Side-chain replacements in a nanobody directed at a ParA family protein

The target was a ParA family protein from Cyanophyceae, possibly a single domain of it.

Target sequence: MIIAITALKGGVGKTTTAVHLAAYLQQKDQTLLIDADRNRSALIWAREEKLPFYVASQAGSTALIRKYPHIVVDTRAMPELDEFRDLAEGSDLLIIPTTPNHLDLDATLKAADQLAPSRLTTKFC

Starting nanobody (the binder), numbered sequentially along the chain: QVQLVESGGGLVQPGRSLRLSCAASGYPFGFFIMAWYRQAPGKQRELVASILITHLYFYADSVKGRFTISRDNGKNTVYLQMNSLKPEDTAVYYCNVDGPEYWGQGTQVTVSS

Predicted starting complex, target first:
Amino acid sequence: MIIAITALKGGVGKTTTAVHLAAYLQQKDQTLLIDADRNRSALIWAREEKLPFYVASQAGSTALIRKYPHIVVDTRAMPELDEFRDLAEGSDLLIIPTTPNHLDLDATLKAADQLAPSRLTTKFC
Amino acid sequence: QVQLVESGGGLVQPGRSLRLSCAASGYPFGFFIMAWYRQAPGKQRELVASILITHLYFYADSVKGRFTISRDNGKNTVYLQMNSLKPEDTAVYYCNVDGPEYWGQGTQVTVSS
């Protein structure tokens, strides 16, 4: 299961959403968070705090991918249209948080639970 | 079984271009990550570029701006377009997919006057 997280603008809690989702999924099965964002926020977070799941750069993820049933990809904000299409087509779920104060973790977790029996392509949060 | 078929290596002059291809088969759902590594004589194998099934990509600093990785998910094929080749790019280039066990046999790239 591959879940990608992007945003239409900065400052909307994209990396926070990725970290919280990965923590939730880790309670279900082994979870890898891939930090694919240029600012490396998820890698910095993992270095400074103990997280219950593994965090890797894209470079470091190649050898690890088969060990993890759950993969969360923290992508850059403001993707171009073709990047957005590729994210949606390549992932089982694409999550797009719109505000940090309006981020509904319950809606995100409900979408992840739905992926256990079936697949969804794109969700706005 | 996973099979990797590499092509496109050769001998070229500095400043020229080559395009590497690697067709992967034997896995019905496609590969999450496809990568190019290289190994120069007497050196450790290093990651050159990788690309996820979502087309998110990574480049080593030594090739950024000169090399372009791409993939065709329908064909399970990864490409490496190598422009502005330098003598220091001389190496055996290896295709790798979804873990440490699946490697191509390598293709030689030699950049020399």
């Amino acid at each position: 299961m591959i879940i990608a997280i992007t945003a239409l603008k900065g400052g909307v809690g994209k990396t926070t959403t990725a970290v919280h989702l990965a923590a939730y999924l880790q309670q279900k099965d082994q979870t890898l968070l891939i930090d694919a964002d240029r600012n490396r926020s998820a890698l910095i977070w993992a270095r400074e705090e103990k997280l219950p799941f593994y965090v890797a750069s894209q470079a470091g993820s190649t050898a690890l991918i088969r060990k993890y049933p759950h993969i969360v990809v923290d992508t850059r904000a403001m993707p171009e249209l073709d990047e957005f299409r590729d994210l949606a087509e390549g992932s089982d779920l694409l999550i797009i948080p719109t505000t940090p104060n309006h981020l509904d973790l319950d809606a995100t977790l409900k979408a992840a639970d739905q992926l256990a029996p079936s697949r969804l392509t794109t969700k706005f949060c | 079984q996973v099979q990797l078929v590499e092509s496109g290596g050769g001998l070229v002059q500095p400043g020229r271009s080559l395009r590497l291809s690697c067709a992967a088969s034997g896995y019905p759902f496609g590969f999450f990550i496809m990568a190019w590594y290289r190994q120069a004589p007497g050196k450790q194998r290093e990651l050159v570029a990788s690309i996820l099934i979502t087309h998110l990509y990574f480049y080593a600093d030594s090739v950024k701006g000169r090399f372009t990785i791409s993939r065709d998910n329908g064909k399970n094929t990864v490409y490496l377009q190598m422009n502005s080749l330098k003598p220091e790019d001389t190496a055996v280039y290896y295709c790798n997919v979804d873990g440490p066990e699946y490697w191509g046999q390598g293709t030689q790239v030699t950049v020399s006057s």

All structures and binding effects described here came from computation, not from measurement.

1. The first round applied p.Ser50Pro + p.Tyr102Ser to the starting design, which served as the initial template. Binder Ser50 (CDR2) hydrogen-bonded to target Gln58, and Tyr102 (CDR3) packed against and hydrogen-bonded to target Arg66. Once both replacements were made, the predicted interaction was undermined. No reliable binding arrangement emerged. Proline lacks serine's hydroxyl and serine lacks tyrosine's reach, so either could have been responsible.

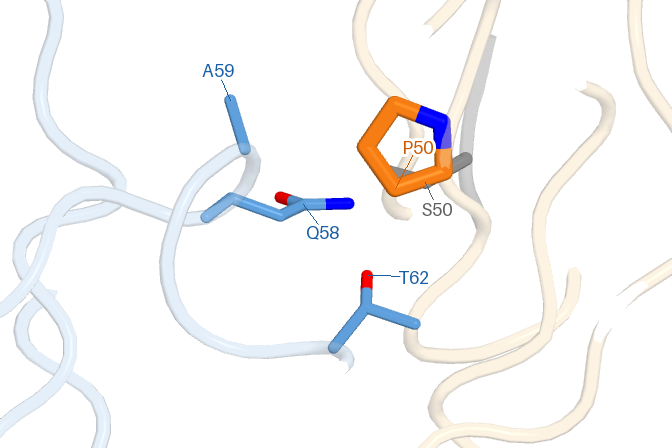
The p.Ser50Pro variant laid onto the template's pose near target Gln58, Ala59 and Thr62, with the old side chain gray, the new one orange and target residues blue. Each close-up shows one of several predicted models, with close polar atoms joined by dashes; the text follows the consensus of the predictions, so the two can differ.

2. In p.Tyr57Gln + p.Asn96Tyr, binder Tyr57 (CDR2) had only grazed target Gln58, and Asn96 (CDR3) had grazed target Thr62. In the calculations, the pair appeared to compromise binding. The complex could not be modelled with confidence, and such faint original contacts did not explain why.

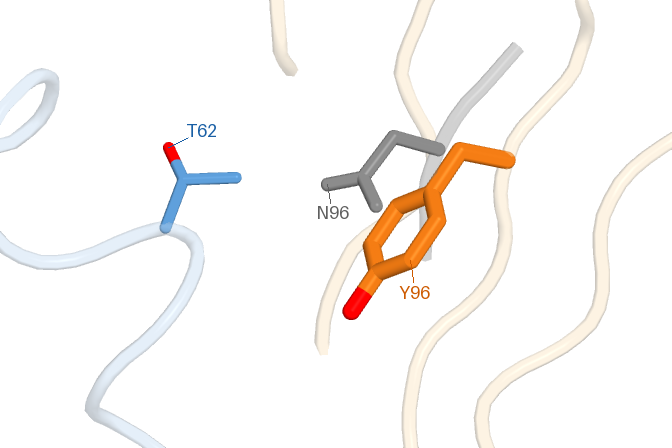
The p.Asn96Tyr replacement beside target Thr62.

3. The pair p.Ser50Thr + p.Phe58Lys altered binder Ser50, hydrogen-bonded to target Gln58, and binder Phe58 (CDR2), which lay against target Gln58 and Ala59. The model suggested that affinity was lower than before. It found no dependable pose. Threonine's extra methyl group or lysine's charge may have suited this helical surface poorly.

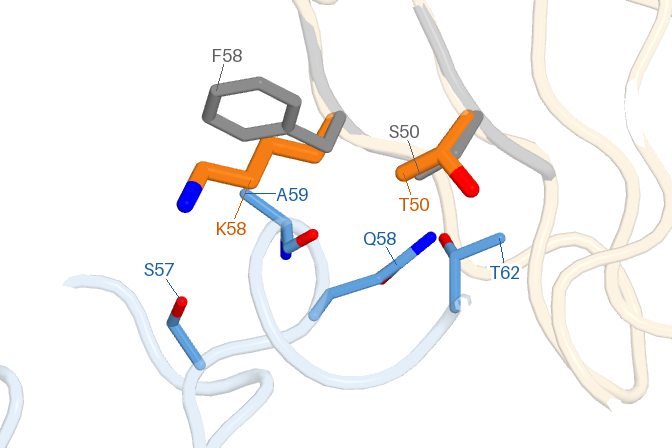
The p.Ser50Thr + p.Phe58Lys variant laid onto the template's pose near target Gln58, Ala59 and Thr62.

4. The replacement p.Ile53Phe enlarged a CDR2 residue that barely reached target Ile2 and Gly90. When it was introduced, the predicted complex was much tighter, and the variant became the template. The ring packed on target Leu87 and Gly90, probably filling hydrophobic space beside a glycine that isoleucine had left open. Binder Thr54 exchanged those same two partners for packing and hydrogen bonds with target Asp86, while binder Phe32 lost touch with target Ile71.

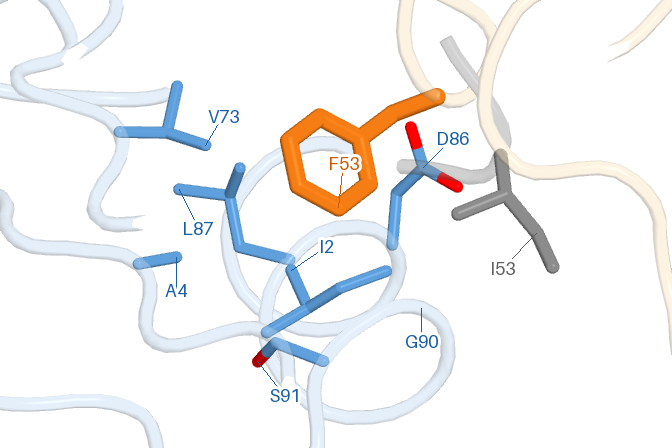
The p.Ile53Phe replacement among target Ile2, Val73, Asp86, Leu87 and Gly90.

5. Next came p.Phe32Trp + p.Ile33Trp in CDR1. Binder Phe32 nestled among target Ile2, Ile34, Ile65 and Val73, and binder Ile33 rested on target Thr62 and Ile65. Once the tryptophans were in place, the predicted interaction was severely undermined. No convincing pose remained, perhaps because two adjacent indole rings were too bulky for an already occupied surface.

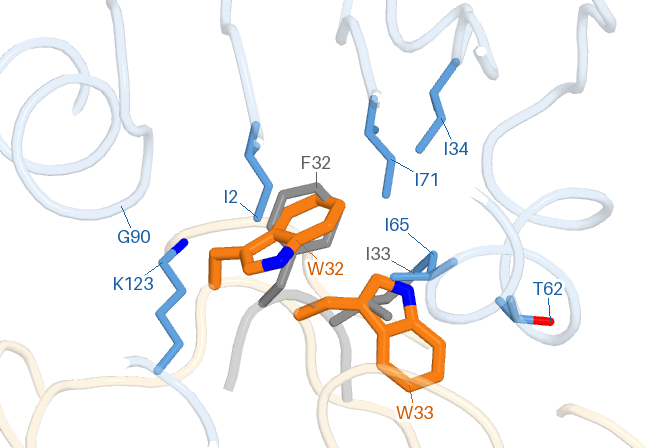
The p.Phe32Trp + p.Ile33Trp replacements near target Ile2, Ile34, Thr62 and Ile65.

6. In p.Ile33Met + p.Phe58Asn, binder Ile33 again started against target Thr62 and Ile65, and binder Phe58 against target Gln58 and Ala59. By computation, the pair appeared to boost binding, and it was carried forward. Met33 kept both partners, Asn58 packed on target Ala59, and the pose shifted. Binder Phe32 regained target Ile71, binder Ser50 and Leu47 moved to target Thr62, and binder Leu52 left target Gln58. A flexible methionine and a smaller residue 58 may have let the nanobody settle better, although their effects were not separated.

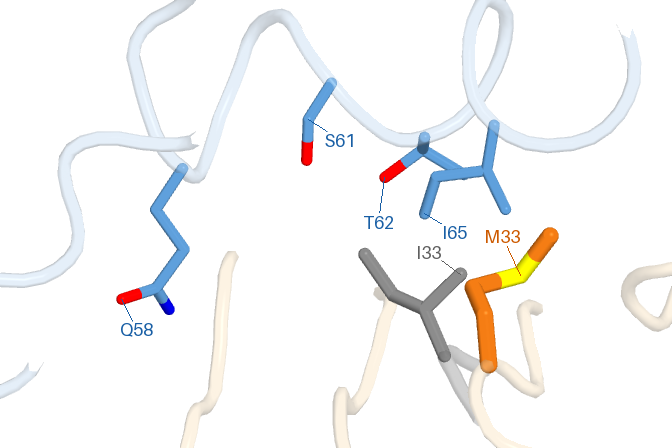
The p.Ile33Met replacement near target Gln58, Thr62 and Ile65.

7. The pair p.Pro28Thr + p.Pro100Asn removed prolines from CDR1 and CDR3, neither in steady contact with the target in this template. The model suggested that affinity was higher than before, and this variant became the template. Thr28 made no lasting contact, and Asn100 only brushed target Arg66. Binder framework residue Tyr37 took over from Ser50 in hydrogen-bonding to target Thr62. Binder Leu47 regained target Ala59, and binder Leu52 returned to target Gln58 while leaving target Ile34. The benefit was probably indirect, perhaps from freer loop backbones.

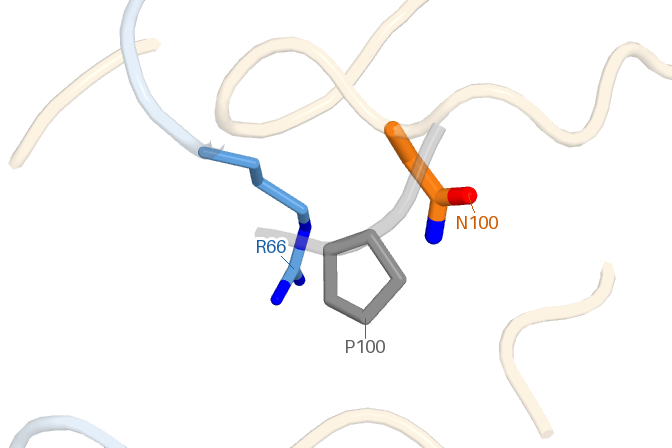
The p.Pro100Asn replacement near target Arg66, with the earlier binder laid onto the new pose.

8. The replacement p.Leu52Asp changed a CDR2 leucine that packed on target Gln58. When it was introduced, the predicted complex was much weaker. No trustworthy pose was obtained. With target Ile34 and Val73 nearby, a carboxylate probably had to shed water without finding a compensating charge.

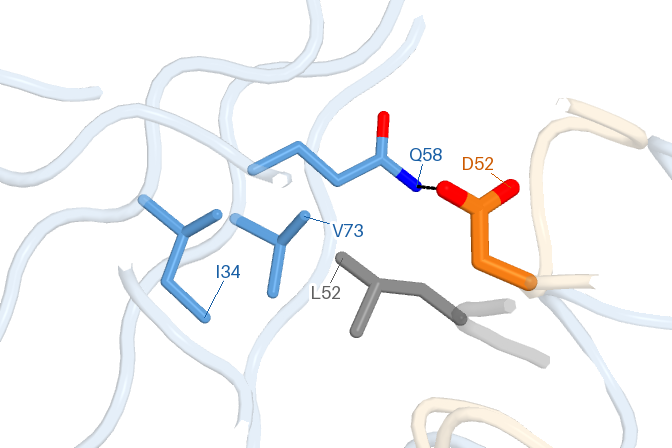
The p.Leu52Asp replacement near target Ile34, Gln58 and Val73.

9. Before p.His55Phe, binder His55 (CDR2) packed on target Glu83, Asp86 and Leu87, and made both backbone and side-chain hydrogen bonds to that aspartate. Once phenylalanine was substituted, the predicted interaction was greatly undermined. The binder could no longer be placed reliably. Phenylalanine offers a ring but no polar nitrogens, which this acidic patch probably required.

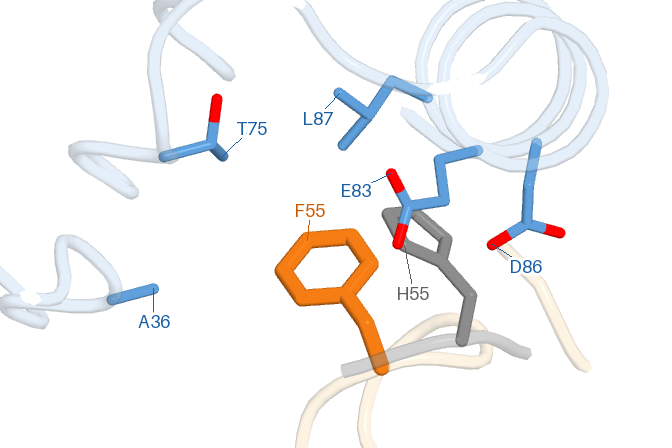
The p.His55Phe replacement near target Glu83, Asp86 and Leu87.

10. The replacement p.Thr54Arg concerned the neighboring CDR2 residue, which packed on target Asp86 and hydrogen-bonded to it through backbone and side chain. In the calculations it appeared to be neutral, and the template was retained. Arg54 kept the backbone bond and the packing, but traded the side-chain bond for a salt bridge with target Glu89. The gain and loss may have roughly cancelled.

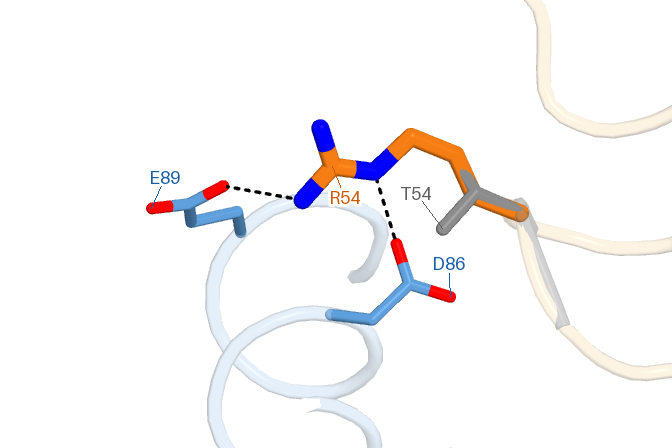
The p.Thr54Arg replacement beside target Asp86 and Glu89.

11. In p.Tyr57Thr + p.Asp98Asn, binder Tyr57 had skimmed target Gln58, and binder Asp98 (CDR3) had packed on target Ile65. The model suggested that affinity was far lower than before. No credible pose resulted, and this round alone could not distinguish the loss of a ring from the loss of a charge.

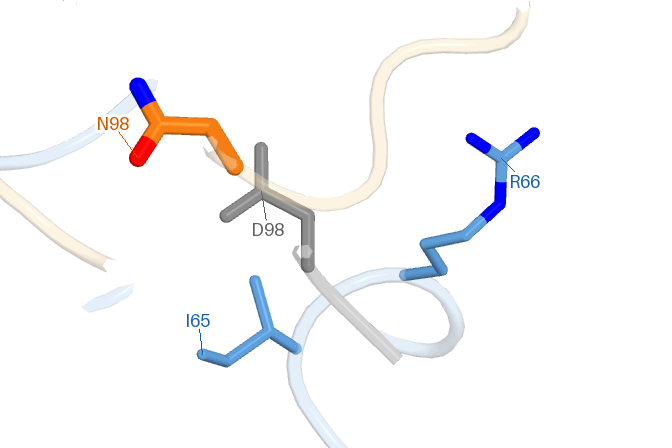
The p.Asp98Asn replacement beside target Ile65 and Arg66.

12. The pair p.Phe32Tyr + p.Gly99Ser introduced hydroxyl groups. Binder Phe32 sat among target Ile2, Ile34, Ile65, Ile71 and Val73, while binder Gly99 (CDR3) lightly touched target Thr62, Ile65 and Arg66. When both were replaced, the predicted complex was weaker. Tyr32 hydrogen-bonded to target Asp92 but kept only Ile2 from the hydrophobic cluster. Ser99 packed on target Ala63 and bonded to the target backbone at Ile65 and Arg66, and binder Tyr37 lost its bond to target Thr62. The new polar contacts apparently did not repay what was surrendered.

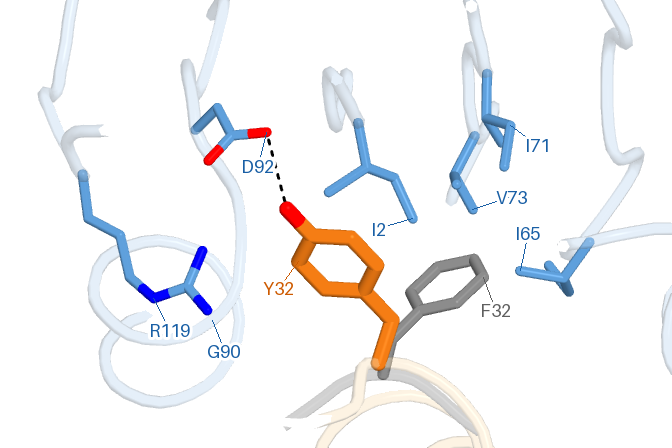
The p.Phe32Tyr replacement near target Ile2, Ile65, Ile71, Val73 and Asp92.

13. The replacement p.Tyr57Ser shortened the CDR2 tyrosine that made only marginal contact with target Gln58. Once it was made, the predicted interaction was sharply undermined. No reliable complex was found. The effect seemed too large for that contact, suggesting that the ring supported the binder's own loop.

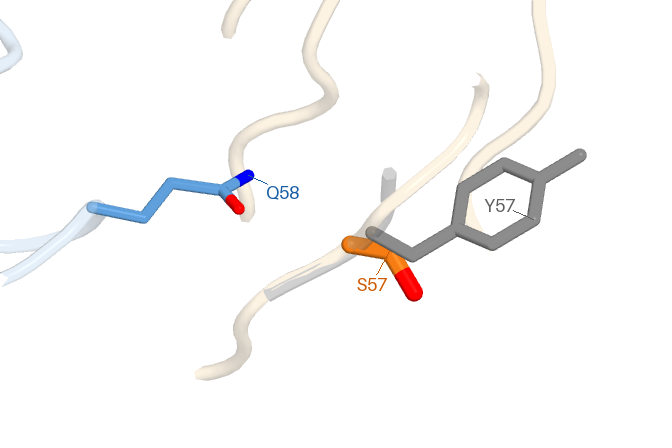
The p.Tyr57Ser replacement near target Gln58.

14. The same tyrosine, at the edge of target Gln58, was changed by p.Tyr57Thr alone. By computation, this appeared to compromise binding severely. The pose was again uncertain, and this replacement was enough to account for round 11. Glutamine, serine and threonine all lack the aromatic ring, consistent with a structural role for Tyr57.

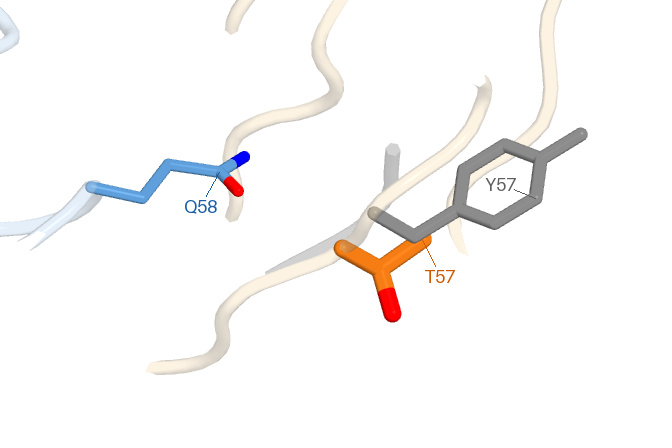
The p.Tyr57Thr replacement near target Gln58.

15. In p.Thr54Leu + p.Asp98Asn, binder Thr54 had been hydrogen-bonded to and packed on target Asp86, and binder Asp98 had rested on target Ile65. The model suggested that affinity was lower than before. Leu54 kept the packing and backbone bond only. Asn98 stayed on target Ile65 and added a backbone bond to target Arg66, but binder Phe32 lost target Ile34 and Val73. That loss may have contributed, as may leucine's inability to offer a polar substitute as arginine had.

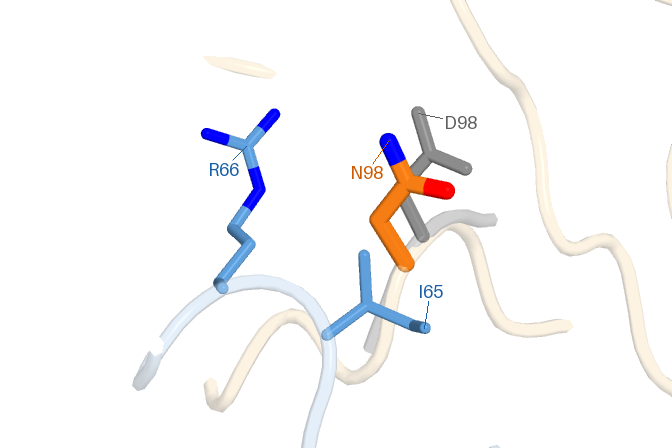
The p.Asp98Asn replacement with target Ile65 and Arg66.

16. The pair p.Tyr27Trp + p.Ile51Pro changed binder Tyr27 (CDR1), which had no steady target contact, and Ile51 (CDR2), which scarcely touched target Gln58. When these were introduced, the predicted complex was much weaker. No dependable pose emerged. The contacts offered no explanation, although proline may have distorted the start of CDR2.

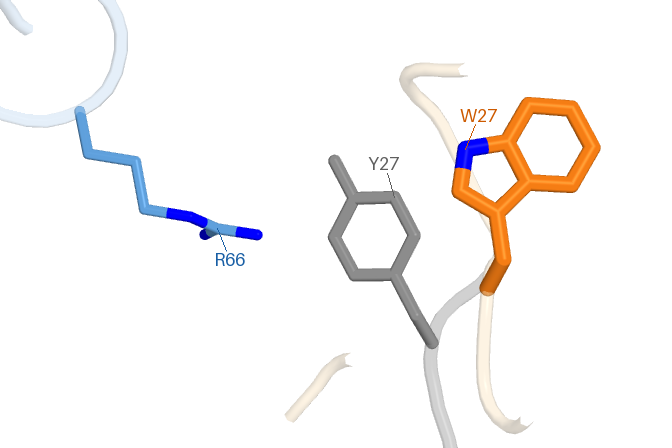
The p.Tyr27Trp replacement near target Arg66, with the variant laid onto the template's pose.

17. In p.Leu52His + p.Asp98Tyr, binder Leu52 had packed on target Gln58, and binder Asp98 on target Ile65. Once both were replaced, the predicted interaction was badly undermined. The binder had no well-defined placement. Histidine, like aspartate earlier, may have been too polar for position 52, but the bulk of Tyr98 could also have interfered.

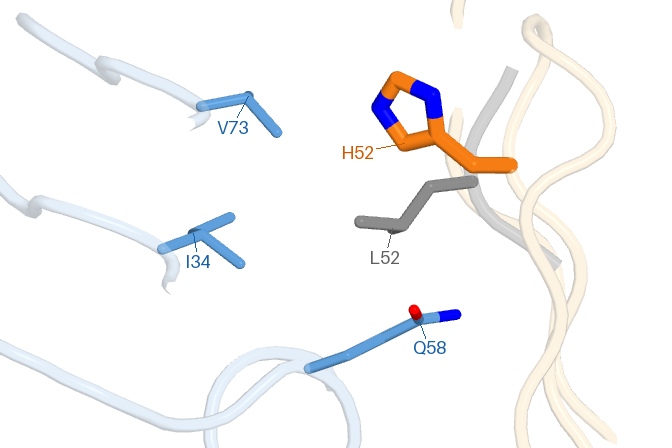
The p.Leu52His replacement near target Ile34, Gln58 and Val73, with the variant laid onto the template's pose.

18. The replacement p.Ile51Tyr enlarged a CDR2 residue that hardly met target Gln58. In the calculations, it appeared to compromise binding greatly. Tyr51 made no steady target contact. Binder Phe53 gained target Ala4 and Asp86, but binder Thr54 lost its packing and backbone bond to that aspartate, and binder Phe32 lost target Ile34. Like proline, tyrosine may have disturbed the loop from within.

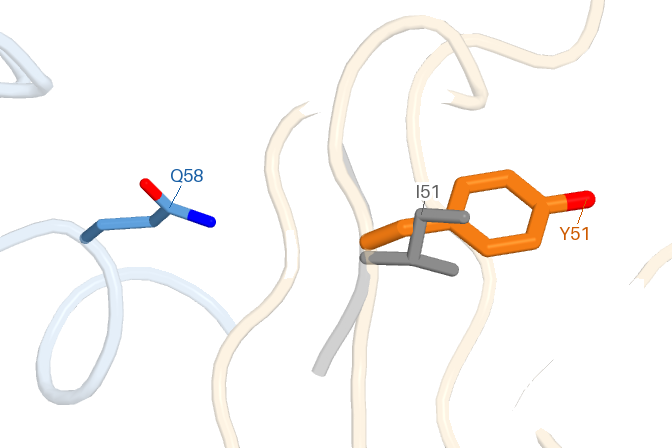
The p.Ile51Tyr replacement near target Gln58.

19. The replacement p.Phe31Leu altered a CDR1 residue with no persistent target contact. The model suggested that affinity was lower than before. Leu31 likewise made none, so the contacts left the result unexplained.

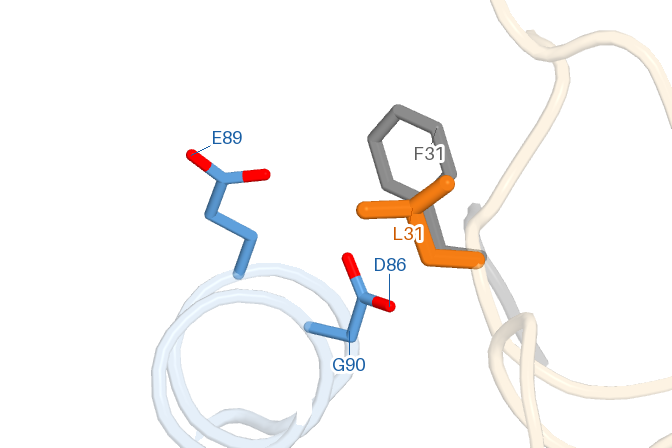
The p.Phe31Leu replacement with target Asp86, Glu89 and Gly90.

The best design was the template from round 7, carrying p.Pro28Thr + p.Ile33Met + p.Ile53Phe + p.Phe58Asn + p.Pro100Asn. Its interface was confidently modelled, and its predicted binding was far better than that of the starting nanobody.

Final sequence: QVQLVESGGGLVQPGRSLRLSCAASGYTFGFFMMAWYRQAPGKQRELVASILFTHLYNYADSVKGRFTISRDNGKNTVYLQMNSLKPEDTAVYYCNVDGNEYWGQGTQVTVSS

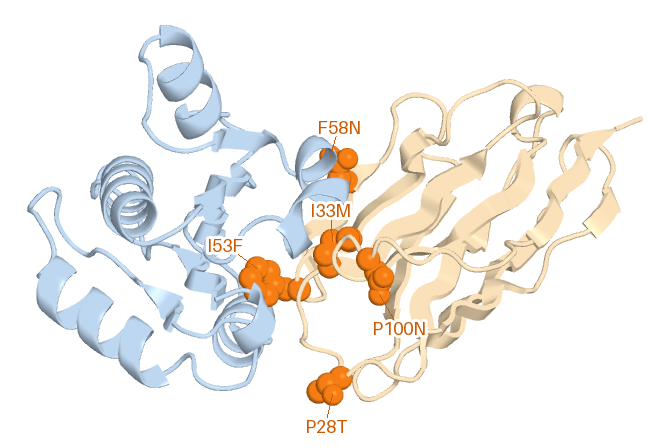
The whole final complex, with the target pale blue, the binder pale orange and the side chains that differ from the start as orange spheres.

The predictions favored two phenylalanines on the target's hydrophobic surface: binder Phe32 among target Ile2, Ile34, Ile65, Ile71 and Val73, and binder Phe53 against target Val73, Leu87, Gly90 and Ser91. At target Asp86 they favored hydrogen-bonding side chains, namely binder His55 and either threonine or arginine at binder position 54. Along the target helix from Gln58 to Ile65, the preferred design used nonpolar packing from binder Met33, Leu47 and Leu52, contacts from binder Asn58 and Asp98, and hydrogen bonds from binder Tyr37 and the Leu56 backbone.

The predictions disfavored a charge at binder position 52, a purely nonpolar ring at 55 and, on evidence from paired replacements only, larger or more polar rings at 32. They also favored keeping binder Phe31, Ile51 and Tyr57, which touched the target little or not at all but may have held the binding loops in shape.